The target is a DUF3168 domain-containing protein from Mycolicibacterium.

Target sequence (residues unprefixed): MTVVAPDVEELAKGCTADALAGQGLSWPVKDRTPDPRPARFVKLIVTGGRKGNLRIAQYLVTARVHTPLGEAAECGRVAREIAGALEWASETDSPVARTNVESCARLDDPDLKETAVYQVVVSWLIAIPV

Starting antibody Fv (heavy chain H: and light chain L:, each numbered sequentially): VH: QVQLVQSGAEVKKPGSSVKVSCKASGYTFTGYNLHWVRQAPGQGLEWMGWINTYEGETQYNEKFKGRVTITADKSTSTAYMELSSLRSEDTAVYYCARADGGLAYWGQGTTVTVSS VL: DIQMTQSPSSLSASVGDRVTITCKASQNIGYYLAWYQQKPGKAPKSLISSRNTLQSGVPSRFSGSGSGTDFTLTISSLQPEDFATYFCQQFFNRVWTFGQGTKVEIK

Every structure and binding effect described here was predicted by computation, not measured.

## Trial 1

H:p.Asn33Leu (CDR-H1) was paired with H:p.Asp100Gln (CDR-H3). H:Asn33 had hydrogen-bonded to Gly24 and Ser26 in a target loop, while H:Asp100 lay near the like-charged Glu74. With both edits, the binder was predicted to grip about as well as its parent, the starting design, which stayed. Leucine lay against Ala21 and Gly24 through Ser26 but lost the bonds to Ser26. Neutral glutamine may have offset this by relieving repulsion.

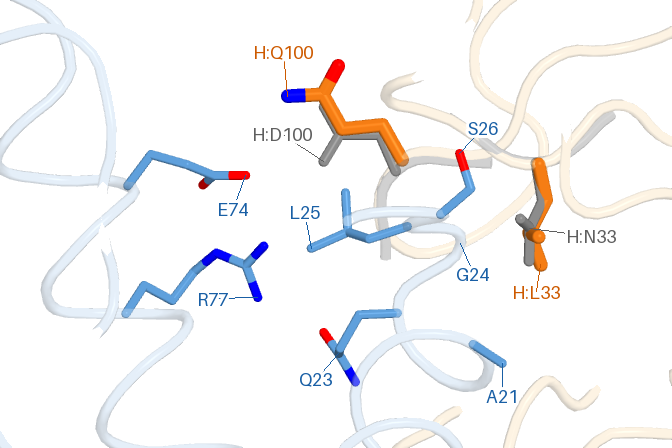
H:p.Asn33Leu and H:p.Asp100Gln near Gly24, Ser26 and Glu74, with old side chains gray, new ones orange and target residues blue. These views use one predicted model apiece and draw its polar contacts as dashes; the text counts only contacts that most of the models share.

## Trial 2

H:p.Asn33Leu alone replaced the same partner of Gly24 and Ser26. One would expect this variant to bind more weakly, and it was dropped. Leucine again gave up the Ser26 bonds, and H:Trp50 lost contact with Ala21. Greasy bulk seemed a poor substitute for the amide, and the comparison suggested that H:p.Asp100Gln had compensated earlier.

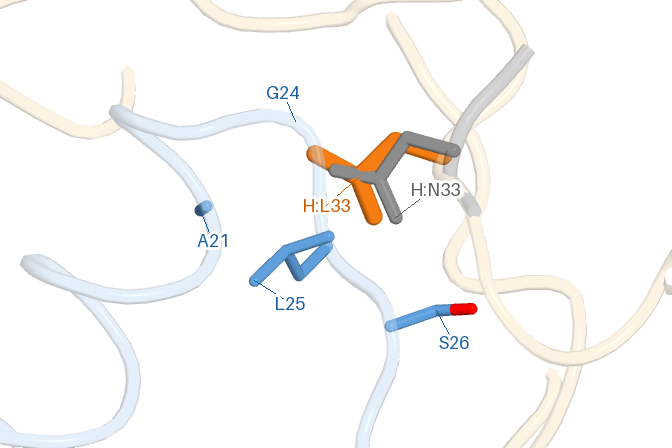
H:p.Asn33Leu beside Ala21, Gly24, Leu25 and Ser26.

## Trial 3

L:p.Gly30Asn (CDR-L1) and L:p.Asn93Gly (CDR-L3) replaced residues with no consistent target contact. Bearing both, the binder was predicted to bind more strongly and became the parent. L:Asn30 and the nearby L:Asn28 now rested against the helical Trp88, while L:Gly93 grazed Asp18, Ala21 and Gly22. Covering the indole and making room near the target were both plausible benefits, but neither edit was tested alone.

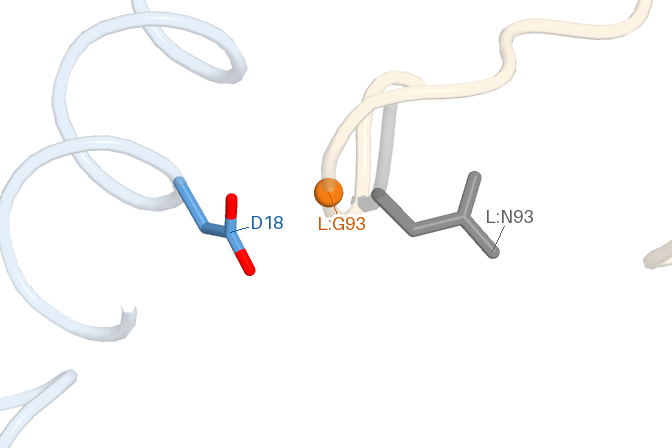
L:p.Asn93Gly near Asp18.

## Trial 4

L:p.Arg94Gln removed a CDR-L3 arginine that lay against the helical Asp18 and formed a salt bridge with it. The modelled grip was worse, so the parent stayed. Glutamine offered Asp18 only a neutral hydrogen bond. Losing the charge pairing may have mattered, though one substitution could not show that it was required.

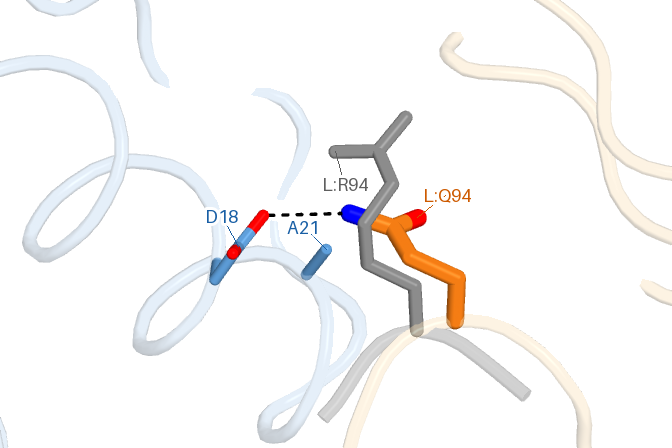
L:p.Arg94Gln beside Asp18 and Ala21.

## Trial 5

L:p.Tyr32Lys replaced a CDR-L1 tyrosine hydrogen-bonded to the helical Glu81. One would expect this variant to bind about as tightly as the parent, which was retained. Lysine formed a salt bridge with Glu81, perhaps gaining only enough to repay the cost of desolvating and ordering a flexible, charged side chain.

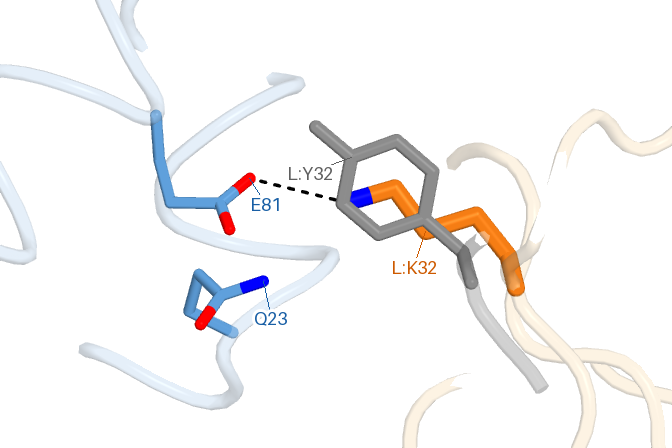
L:p.Tyr32Lys near Gln23 and Glu81.

## Trial 6

H:p.Gly101Ser added a side chain where CDR-H3 bonded to Gln23, backbone to backbone. Predicted binding strength was essentially unchanged, and the edit was set aside. Serine kept that bond and added hydrogen bonds to Gln23 and Arg77, but H:Tyr32 lost its bond to Glu74. The gains and the loss may have cancelled.

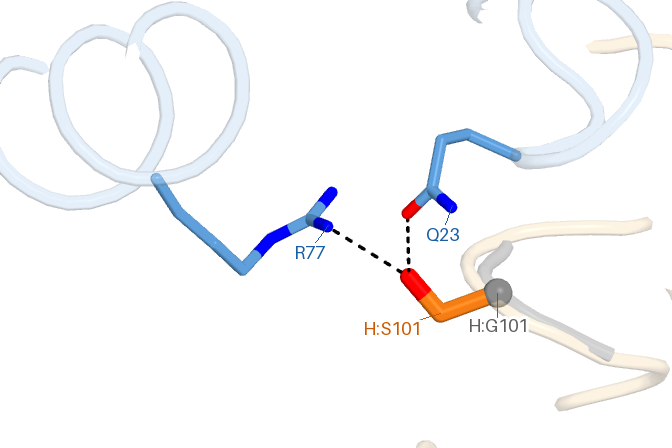
H:p.Gly101Ser beside Gln23 and Arg77.

## Trial 7

H:p.Asn52Tyr enlarged a CDR-H2 residue that sat against Ser26. With this edit, the binder was predicted to grip far worse, and the parent stayed. No reliable bound arrangement emerged, so contacts could not explain the result. The ring may have been too large for a position so near the target loop.

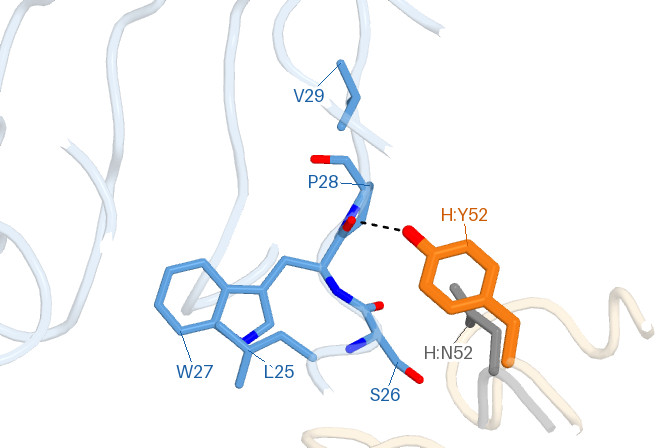
H:p.Asn52Tyr with the target stretch from Leu25 to Val29.

## Trial 8

H:p.Thr28Arg and H:p.Tyr32Met both altered CDR-H1. H:Thr28 had only brushed Arg40, whereas H:Tyr32 lay against Leu25 and hydrogen-bonded to Ser26 and Glu74. One would expect much weaker binding from this pair, which was discarded. The complex could not be modelled with confidence. Placing a positive charge near Arg40 or removing the ring from Leu25 could each have been responsible.

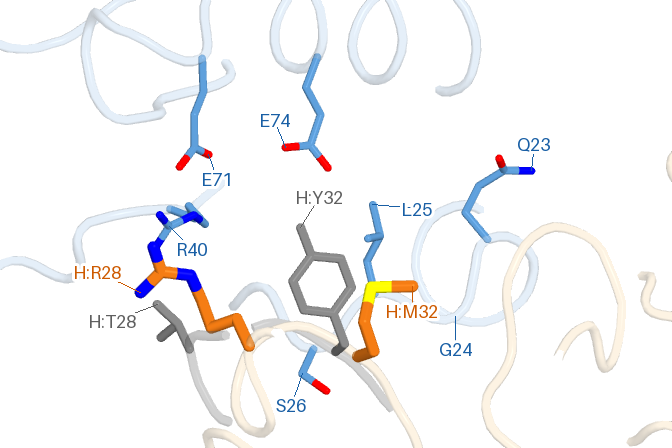
H:p.Thr28Arg and H:p.Tyr32Met near Leu25, Ser26, Arg40 and Glu74.

## Trial 9

H:p.Tyr32His changed that same neighbour of Leu25, Ser26 and Glu74, while H:p.Ala99Asn replaced a CDR-H3 contact with Gly24. Bearing these substitutions, the binder was predicted to bind far less strongly, and neither was kept. Histidine retained only the backbone-mediated bond to Ser26, and asparagine stayed against Gly24 while bonding to the Ala21 backbone. L:Tyr32 lost its bond to Glu81 and L:Trp96 left Gly22, suggesting that one or both edits had unsettled the wider interface.

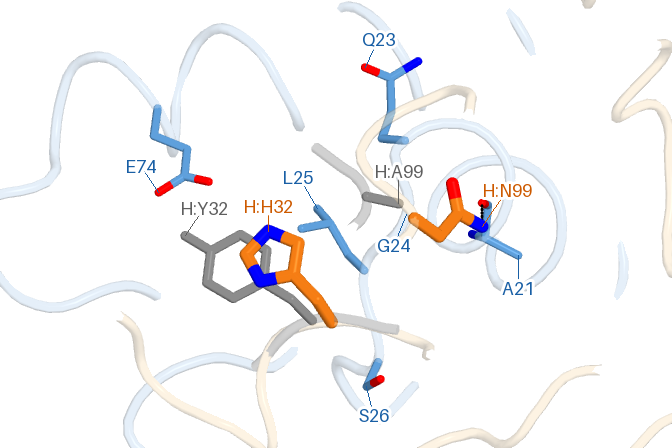
H:p.Tyr32His and H:p.Ala99Asn near Ala21, Gly24, Leu25 and Ser26.

## Trial 10

H:p.Asn33Ser shortened the partner of Gly24 and Ser26, and H:p.Tyr54Met replaced a CDR-H2 ring lying across Ser26, Pro28 and Pro38. The computed grip was far worse, so the parent stayed. Serine kept only the hydrogen bonds involving backbone, and methionine touched only Ser26. Aromatic rings stack well on proline, so both that stacking and the asparagine's fit may have been missed.

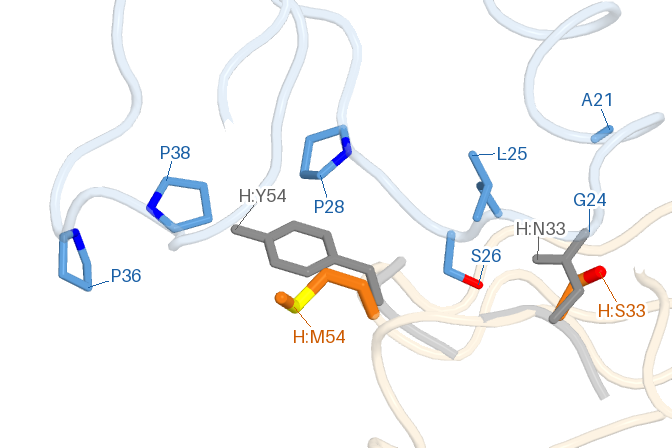
H:p.Asn33Ser and H:p.Tyr54Met near Gly24, Ser26, Pro28 and Pro38.

## Trial 11

H:p.Gly31Ala added a methyl group to a CDR-H1 residue that made backbone hydrogen bonds with Ser26 and Trp27. One would expect this variant to bind more tightly, and it became the parent. Alanine kept the same bonds, while H:Tyr32 lost its bond to Glu74, so the contacts did not explain the gain. Being less flexible than glycine, alanine may have steadied the loop in its bound shape.

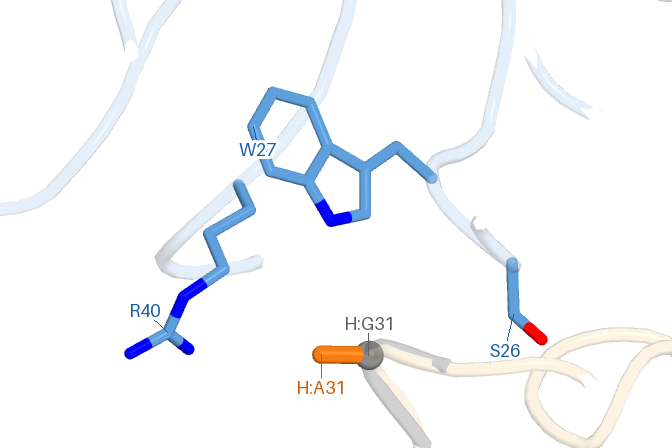
H:p.Gly31Ala near Ser26, Trp27 and Arg40.

## Trial 12

L:p.Phe91Asn replaced a CDR-L3 ring that only skimmed Gly22 and Gln23. The binder was predicted to bind more strongly with this substitution, which was carried forward. Asparagine hydrogen-bonded to the Gly22 backbone, and L:Gly93 gained a backbone-to-backbone bond there too. The small amide probably suited this exposed backbone at the helix end better than a bulky ring.

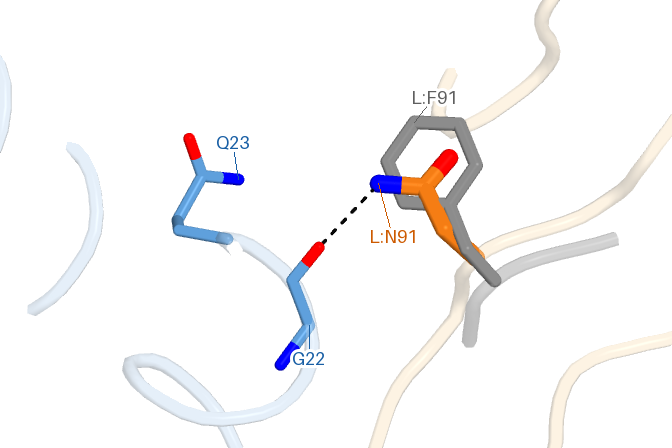
L:p.Phe91Asn beside Gly22 and Gln23.

## Trial 13

L:p.Arg94Ser shortened the residue that lay against Asp18 and paired with its charge. With this edit, the predicted grip was about the same, and the parent stayed. Serine hardly reached Asp18 or Ala21, so the salt bridge appeared dispensable here. The contacts did not explain why glutamine had fared worse, although it had been tried on an earlier parent.

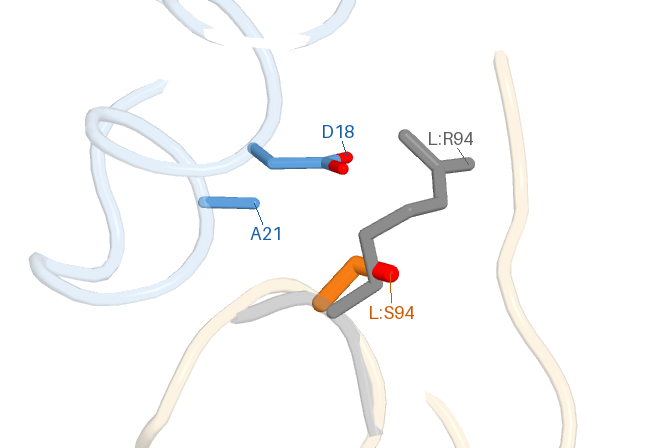
L:p.Arg94Ser near Asp18 and Ala21.

## Trial 14

H:p.Asn33Lys put a long, charged side chain at the position bonded to Gly24 and Ser26. One would expect this variant to bind far more weakly, and it was dropped. No dependable model of the complex was obtained. Together with the leucine and serine variants, this suggested a snug site suited to asparagine's size and neutral amide.

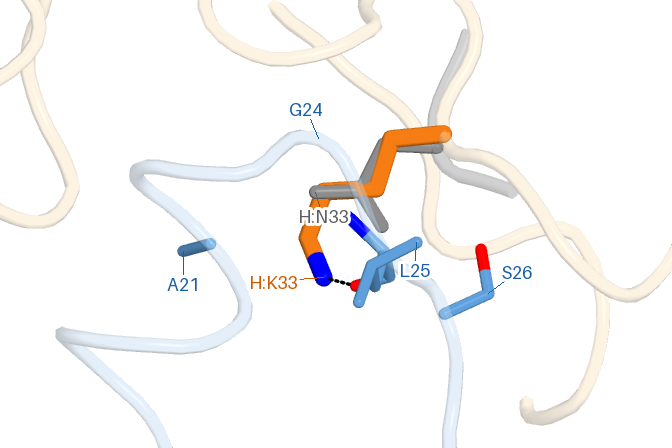
H:p.Asn33Lys with Ala21, Gly24, Leu25 and Ser26.

## Trial 15

H:p.Asn52Met was combined with L:p.Phe92Tyr (CDR-L3), whose original residues rested on Ser26 and Trp88, respectively. Bearing both, the binder was predicted to bind much less strongly, so the parent stayed. Tyrosine added a hydrogen bond to Trp88, and methionine spread across Ser26, Trp27 and Pro28, but H:Tyr32 and H:Asn33 lost their bonds to Ser26. Crowding by methionine was a plausible cause, though the edits were not separated.

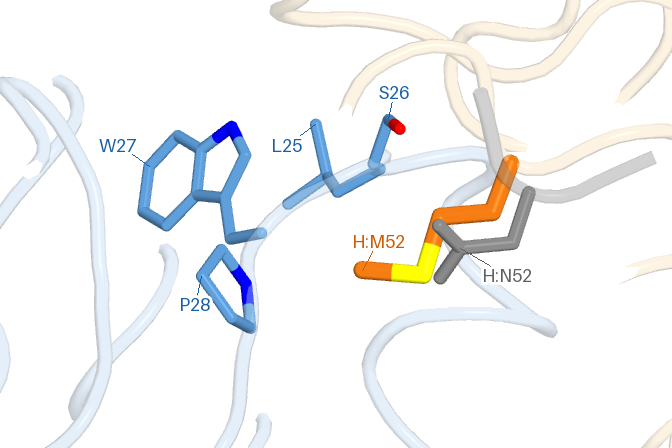
H:p.Asn52Met beside Ser26, Trp27 and Pro28.

## Trial 16

H:p.Asn52Tyr again replaced the asparagine against Ser26, now on the updated parent. The modelled grip was far worse, and the edit was not kept. Tyrosine lay against Ser26 and Trp27 and bonded to their backbone, but L:Tyr32 no longer nestled against Glu81 and L:Gly93 lost its bond to Gly22. The extra bulk may have shifted the binder at the light chain's expense.

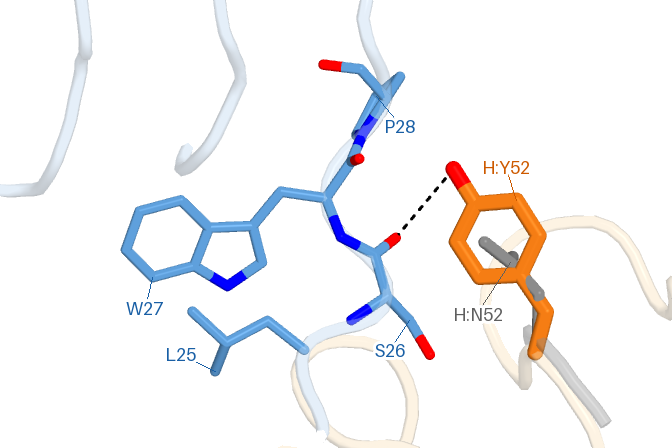
H:p.Asn52Tyr beside Leu25, Ser26, Trp27 and Pro28.

## The resulting design

The best design came from trial 12 and carried H:p.Gly31Ala, L:p.Gly30Asn, L:p.Phe91Asn and L:p.Asn93Gly. It was predicted to bind far better than the start, with a confidently modelled interface.

Its sequence: VH: QVQLVQSGAEVKKPGSSVKVSCKASGYTFTAYNLHWVRQAPGQGLEWMGWINTYEGETQYNEKFKGRVTITADKSTSTAYMELSSLRSEDTAVYYCARADGGLAYWGQGTTVTVSS VL: DIQMTQSPSSLSASVGDRVTITCKASQNINYYLAWYQQKPGKAPKSLISSRNTLQSGVPSRFSGSGSGTDFTLTISSLQPEDFATYFCQQNFGRVWTFGQGTKVEIK

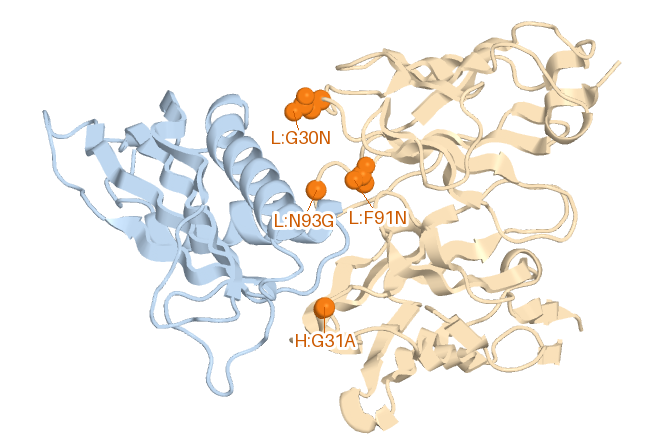
The whole final complex, with the target pale blue, the binder pale orange and side chains that differ from the start as orange spheres.

## What the predictions favored

The predictions favored a close heavy-chain fit around the Gly24 to Pro28 loop, centred on hydrogen bonds to Ser26. That meant alanine at H:31 and compact, neutral asparagines at H:33 and H:52, supported by H:Thr53. Tyrosines at H:32 and H:54 covered Leu25 and the prolines, though they were only replaced alongside other edits. H:Trp50 on Ala21 and H:Glu55 opposite Lys30 were never varied.

On the light chain, the models favored a small amide at L:91 to bond with the Gly22 backbone. Glycine at L:93 and asparagine at L:30 helped as a pair, the latter joining L:Asn28 and L:Phe92 on Trp88. Salt bridges mattered less: lysine matched tyrosine at L:32, and serine, though not glutamine, matched arginine at L:94.

The predictions argued against larger side chains at H:33 and H:52, and against any new contact won at the expense of the bonds to Ser26 or the light chain's hold on Gly22 and Glu81.